# A nanobody on the helical face of an RNase H domain

The surface this nanobody covers is mostly helical, with a short stretch of strand and a few loop residues at its edge. It mixes nonpolar side chains with glutamines and aspartates, and belongs to an RNase H type-1 domain-containing protein from Lactobacillaceae.

Target sequence: MIRLYCDAARQQHSGVSTAGAIVIVNKQQQQFKTTLGPLPDNHAAEFTALLWILQQLSLQDAMLTIYVDSKIVADSLNKQYAKHYQAYVDDIWLILNQVKFVSIEWISEKENLGAHHLALQMLHQKNKS

Starting nanobody: QVQLVESGGGLVQAGGSLRLSCAASGSISGRYRMGWYRQAPGKQRELVAVIFTLGITRYADSVEGRSTISSDNAKNTVYLQLSSLKPEDTAVYYCNARLFYSEGPPGLQDYWGQGTQVTVSS

All structures and binding effects here come from computational prediction rather than measurement. Residues are numbered sequentially along each chain, without an antibody numbering scheme. Each trial mutates the template, the best design so far, and is compared with it.

## Around the target's D91

Trial 1 changes Y to K at position 32, in CDR1, and ranks worse. The tyrosine rests against target L51 and D91 and hydrogen-bonds to the aspartate. Lysine could in principle pair with that acid, but finds no stable partner.

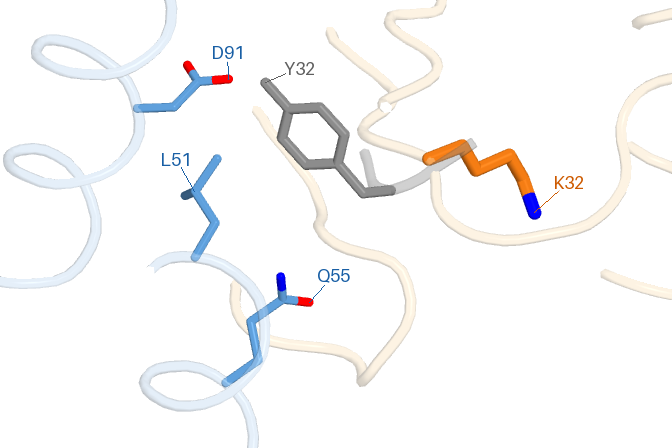
Y to K at position 32, with the old side chain gray, the new one orange, and target L51, Q55 and D91 blue. Throughout, dashed lines are the polar contacts of just the one model drawn; the text counts only contacts that most of the models share.

Trial 2 combines Y to L at position 32 with G to P at position 107, in CDR3, for a large predicted loss. Leucine still meets target L51 and D91 but lacks the hydrogen bond. Proline presses against target P40, A44, Y85 and Y88, where glycine only grazed P40. Neither mutation can be blamed alone.

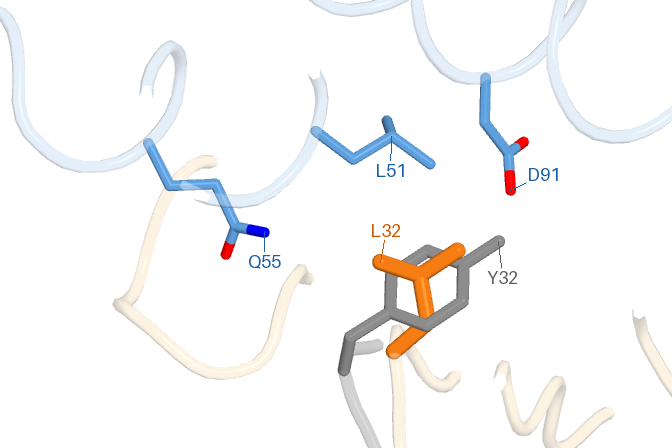
Y to L at position 32, beside target L51, Q55 and D91.

Trial 3, R to F at position 98 in CDR3, is predicted to be strongly deleterious. Arginine forms a salt bridge with target D91, which an uncharged ring cannot replace, and the variant has no reliably predicted placement.

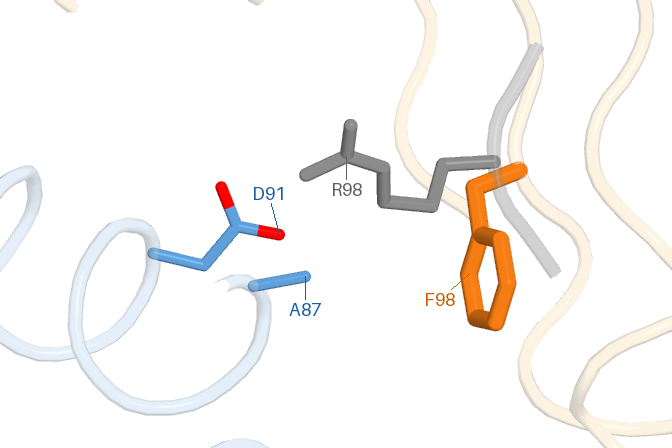
R to F at position 98, overlaid on the template's pose near target A87 and D91.

## CDR2 and the target's Q55

Trial 4 changes F to Q at position 52 and ranks far worse. The ring lies against target Q55 and I95, while the glutamine variant cannot be positioned with confidence. A polar amide is probably poor cover for the isoleucine.

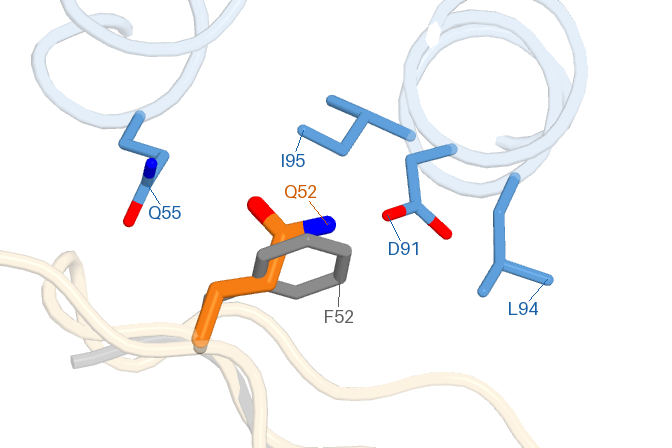
F to Q at position 52, overlaid on the template's pose near target Q55, D91, L94 and I95.

Trial 5, L to N at position 54, is predicted to be neutral. Asparagine keeps leucine's contact with target Q55 and hydrogen-bonds to its backbone, but binder F52 and I56 lose touch with that glutamine. The effects may cancel, and the template stays.

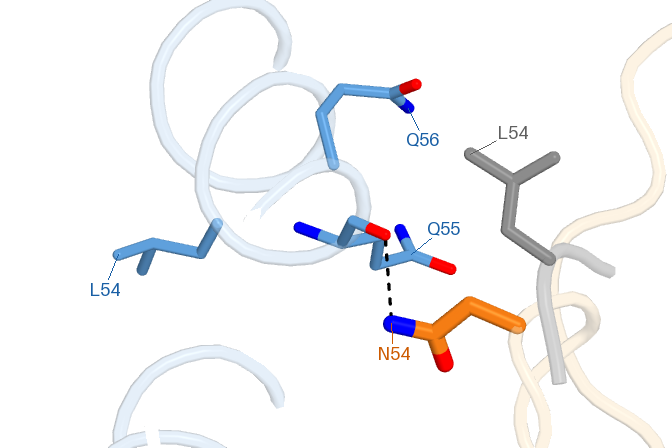
L to N at binder position 54, beside the target's L54, Q55 and Q56.

Trial 6, I to R at position 56, gives a predicted loss. Arginine gives up isoleucine's contact with target Q55, reaches target I95, and hydrogen-bonds to Q98 and the backbone of target L54 and L57. Those bonds may not repay the cost of immobilizing a long, charged side chain.

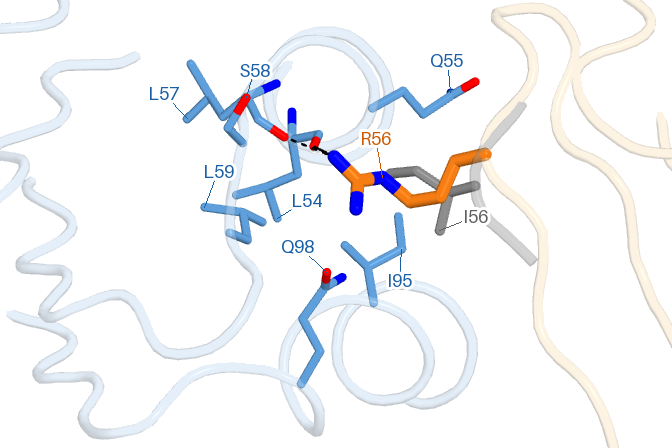
I to R at position 56, among target L54, Q55, L57, I95 and Q98.

## Along the helix from target A87 to I95

Trial 7 changes R to H at position 33, in CDR1, and ranks far worse. Arginine sits against target D91 in a salt bridge. Histidine is shorter and mostly uncharged, which may explain why the binding geometry becomes uncertain.

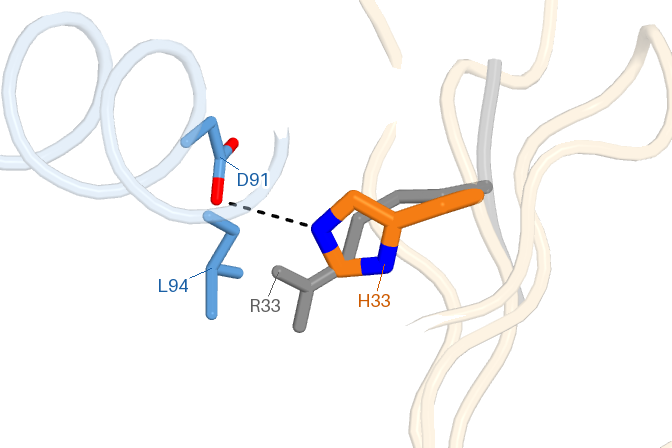
R to H at position 33, near target D91 and L94.

Trial 8, L to N at position 108 in CDR3, is a large predicted loss. Leucine nestles against target A87 and Y88, which asparagine hardly reaches. This patch of methyl group and aromatic ring appears to prefer a nonpolar partner.

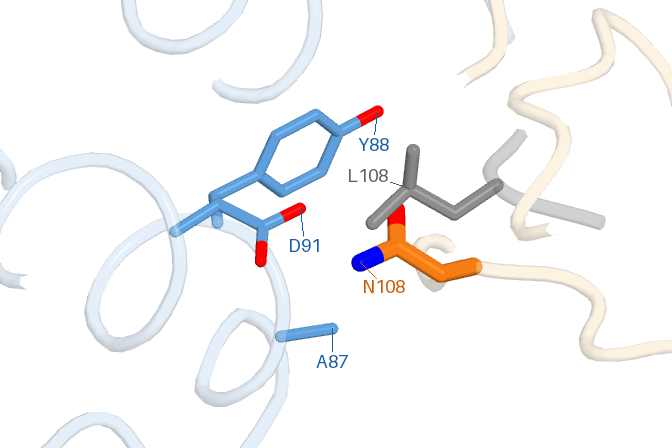
L to N at position 108, beside target A87, Y88 and D91.

Trial 9, F to L at position 52, is predicted to be strongly deleterious. Leucine contacts target D91 instead of Q55 and I95. The nanobody shifts, and its R58 loses a hydrogen bond to the backbone of target L94. Being hydrophobic seems insufficient here.

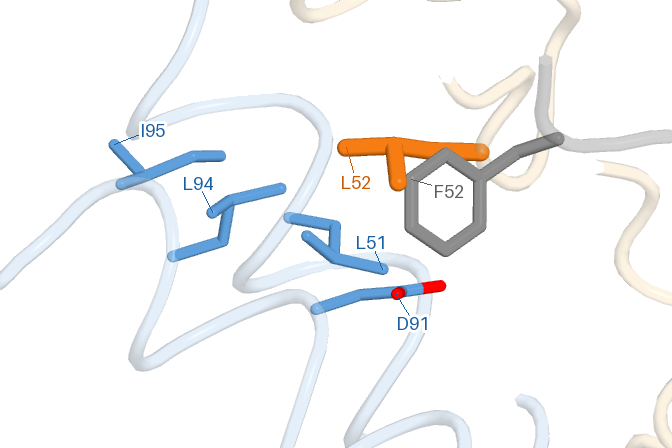
F to L at position 52, with the old binder overlaid on the new pose near target L51, D91, L94 and I95.

Trial 10, R to I at position 33, ranks far worse. Isoleucine cannot form the salt bridge to target D91, and no dependable arrangement of the complex emerges. Together with histidine, it suggests a need for arginine's charge and reach.

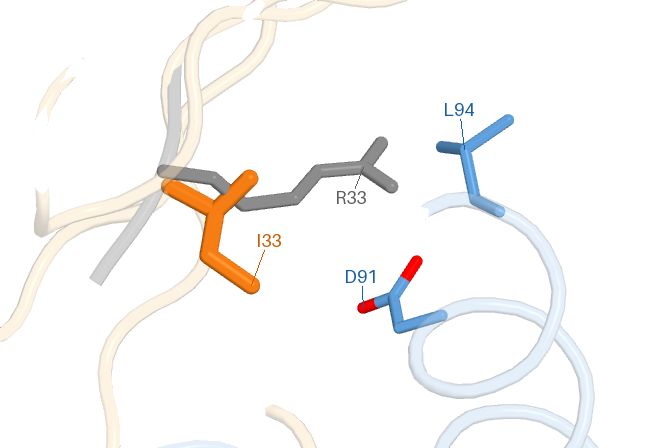
R to I at position 33, overlaid on the template's pose near target D91 and L94.

## The edge near the target's P38 and L39

Trial 11 pairs I to V at position 56 with F to T at position 100, in CDR3, and ranks better. Valine preserves the contact with target Q55. Phenylalanine lay against target T48 and L51, whereas threonine only skims L39 and T48. Elsewhere, binder F52 gains contact with target D91, the backbone of binder L54 hydrogen-bonds to target Q55, and binder Y32 loses its contacts. Smaller side chains may let the loops settle differently, though neither mutation is tested alone. Both enter the template.

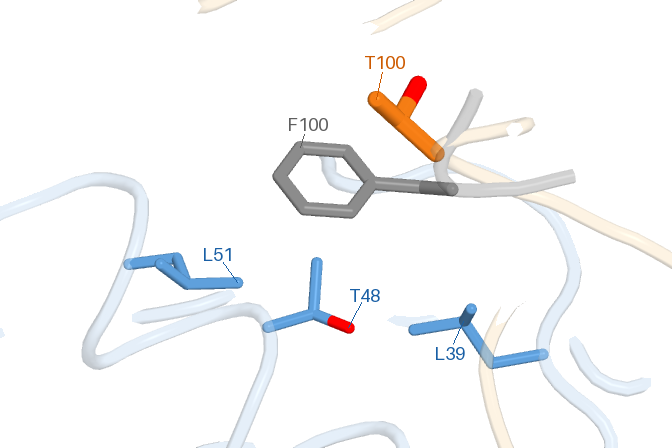
F to T at position 100, near target L39, T48 and L51.

Trial 12, Y to T at position 101 in CDR3, is predicted to be beneficial and is kept. Tyrosine by now only brushes target L36, P38 and L39, and threonine is similarly loose against P38, L39 and P40. The benefit may be indirect, since binder Y32 regains its contacts with target L51 and D91, hydrogen bond included.

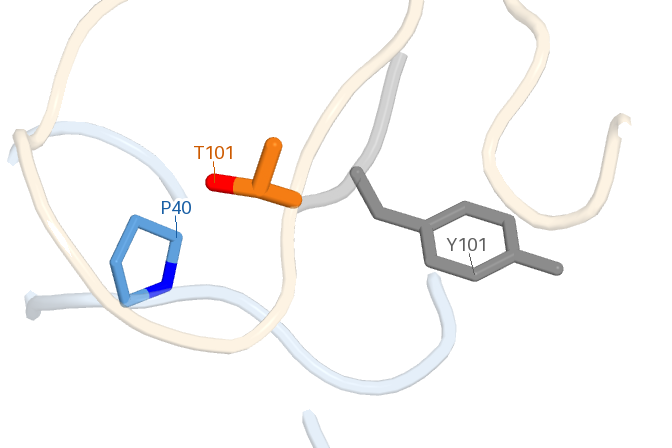
Y to T at position 101, with the old binder overlaid on the new pose near target P40.

## CDR1 and CDR2 across the helices

Trial 13 changes R to K at position 58, in CDR2, and ranks worse. Lysine retains arginine's contact with target L94 and the hydrogen bond to its backbone, but trades contact with target Q98 for a hydrogen bond to N97. Binder V50 also loses touch with target L94. Arginine's shape may matter beyond its charge.

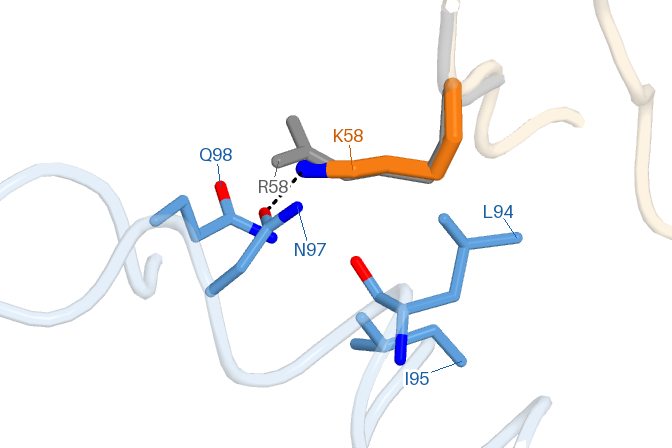
R to K at position 58, beside target L94, I95, N97 and Q98.

Trial 14, Y to V at position 32, brings a predicted gain and joins the template. Valine drops the hydrogen bond to target D91 and makes only glancing contact with it and L51, while binder L54 picks up target Q56. These contacts do not readily explain the gain. A compact side chain may suit this loop, although lysine and leucine were tried in an earlier template.

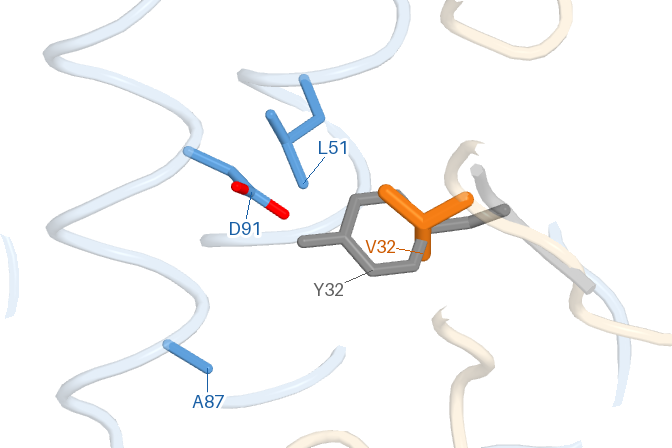
Y to V at position 32, near target L51, A87 and D91.

Trial 15, F to I at position 52, is a large predicted loss. The ring now spans target Q55, D91, L94 and I95, and with isoleucine the nanobody's placement is uncertain. Like glutamine and leucine, isoleucine probably cannot stand in for a broad, flat ring.

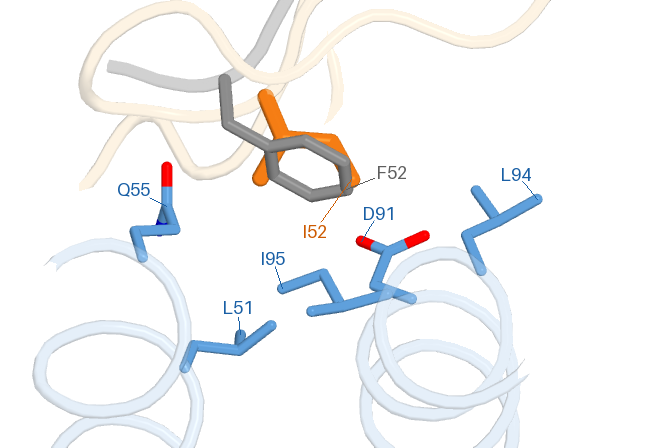
F to I at position 52, among target L51, Q55, D91, L94 and I95.

## CDR3 at the rim

Trial 16, P to N at position 106, ranks about the same and is not kept. Asparagine maintains proline's contact with target Y85, hydrogen-bonds to the backbone of target H84, and bonds through its own backbone to target Y88. Lost contacts, between binder V50 and target L94 and between binder R98 and target A87, may offset these additions.

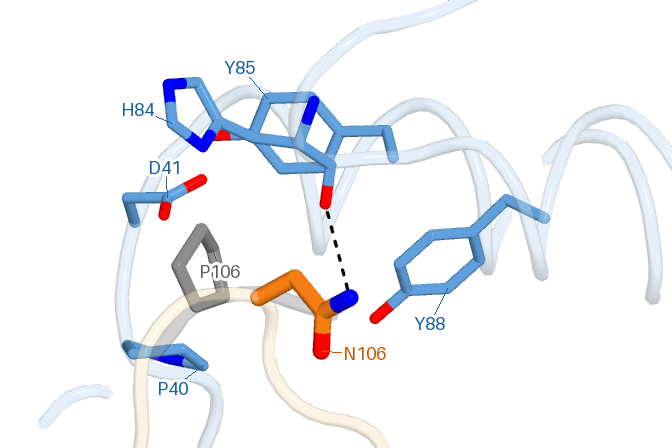
P to N at position 106, near target P40, D41, H84, Y85 and Y88.

Trial 17, S to Q at position 102, is predicted to be neutral, so serine stays. Both side chains lean on target P38, and the longer one finds no new partner.

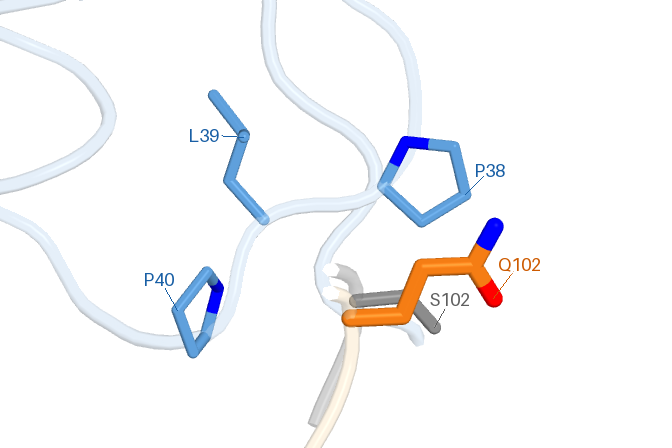
S to Q at position 102, beside target P38, L39 and P40.

## The whole interface

The best design is the template from trial 14. It carries Y to V at position 32, I to V at position 56, F to T at position 100 and Y to T at position 101. It ranks far better than the start, and its interface is predicted with confidence.

Final nanobody: QVQLVESGGGLVQAGGSLRLSCAASGSISGRVRMGWYRQAPGKQRELVAVIFTLGVTRYADSVEGRSTISSDNAKNTVYLQLSSLKPEDTAVYYCNARLTTSEGPPGLQDYWGQGTQVTVSS

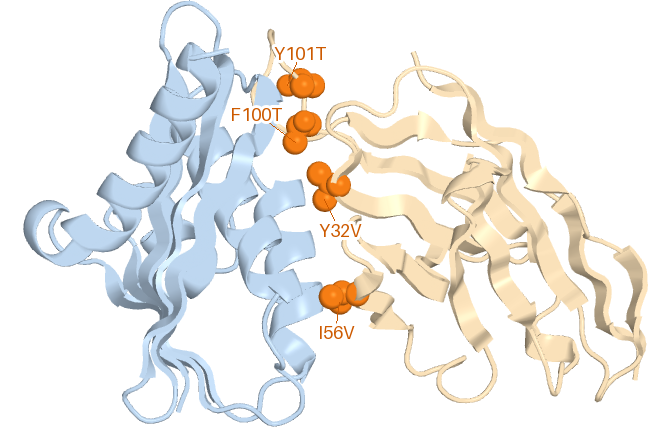
The final complex, with the target pale blue, the binder pale orange and the mutated side chains as orange spheres.

The predictions favor a binder that meets target D91 with arginines at positions 33 and 98, lays phenylalanine 52 between target Q55 and I95, and covers target A87 and Y88 with a nonpolar residue such as leucine 108. Every replacement tried at these positions is a large predicted loss. At binder position 58, beside target L94, arginine is preferred to lysine.

Around these anchors, the predictions favor compact side chains: valine at 32, threonine at 101, and the combination of valine at 56 with threonine at 100. Positions 54, 102 and 106 tolerate the amides tried, without benefit. The predictions argue against long, positively charged residues at 32 or 56, and against assuming that an extra hydrogen bond makes a better design.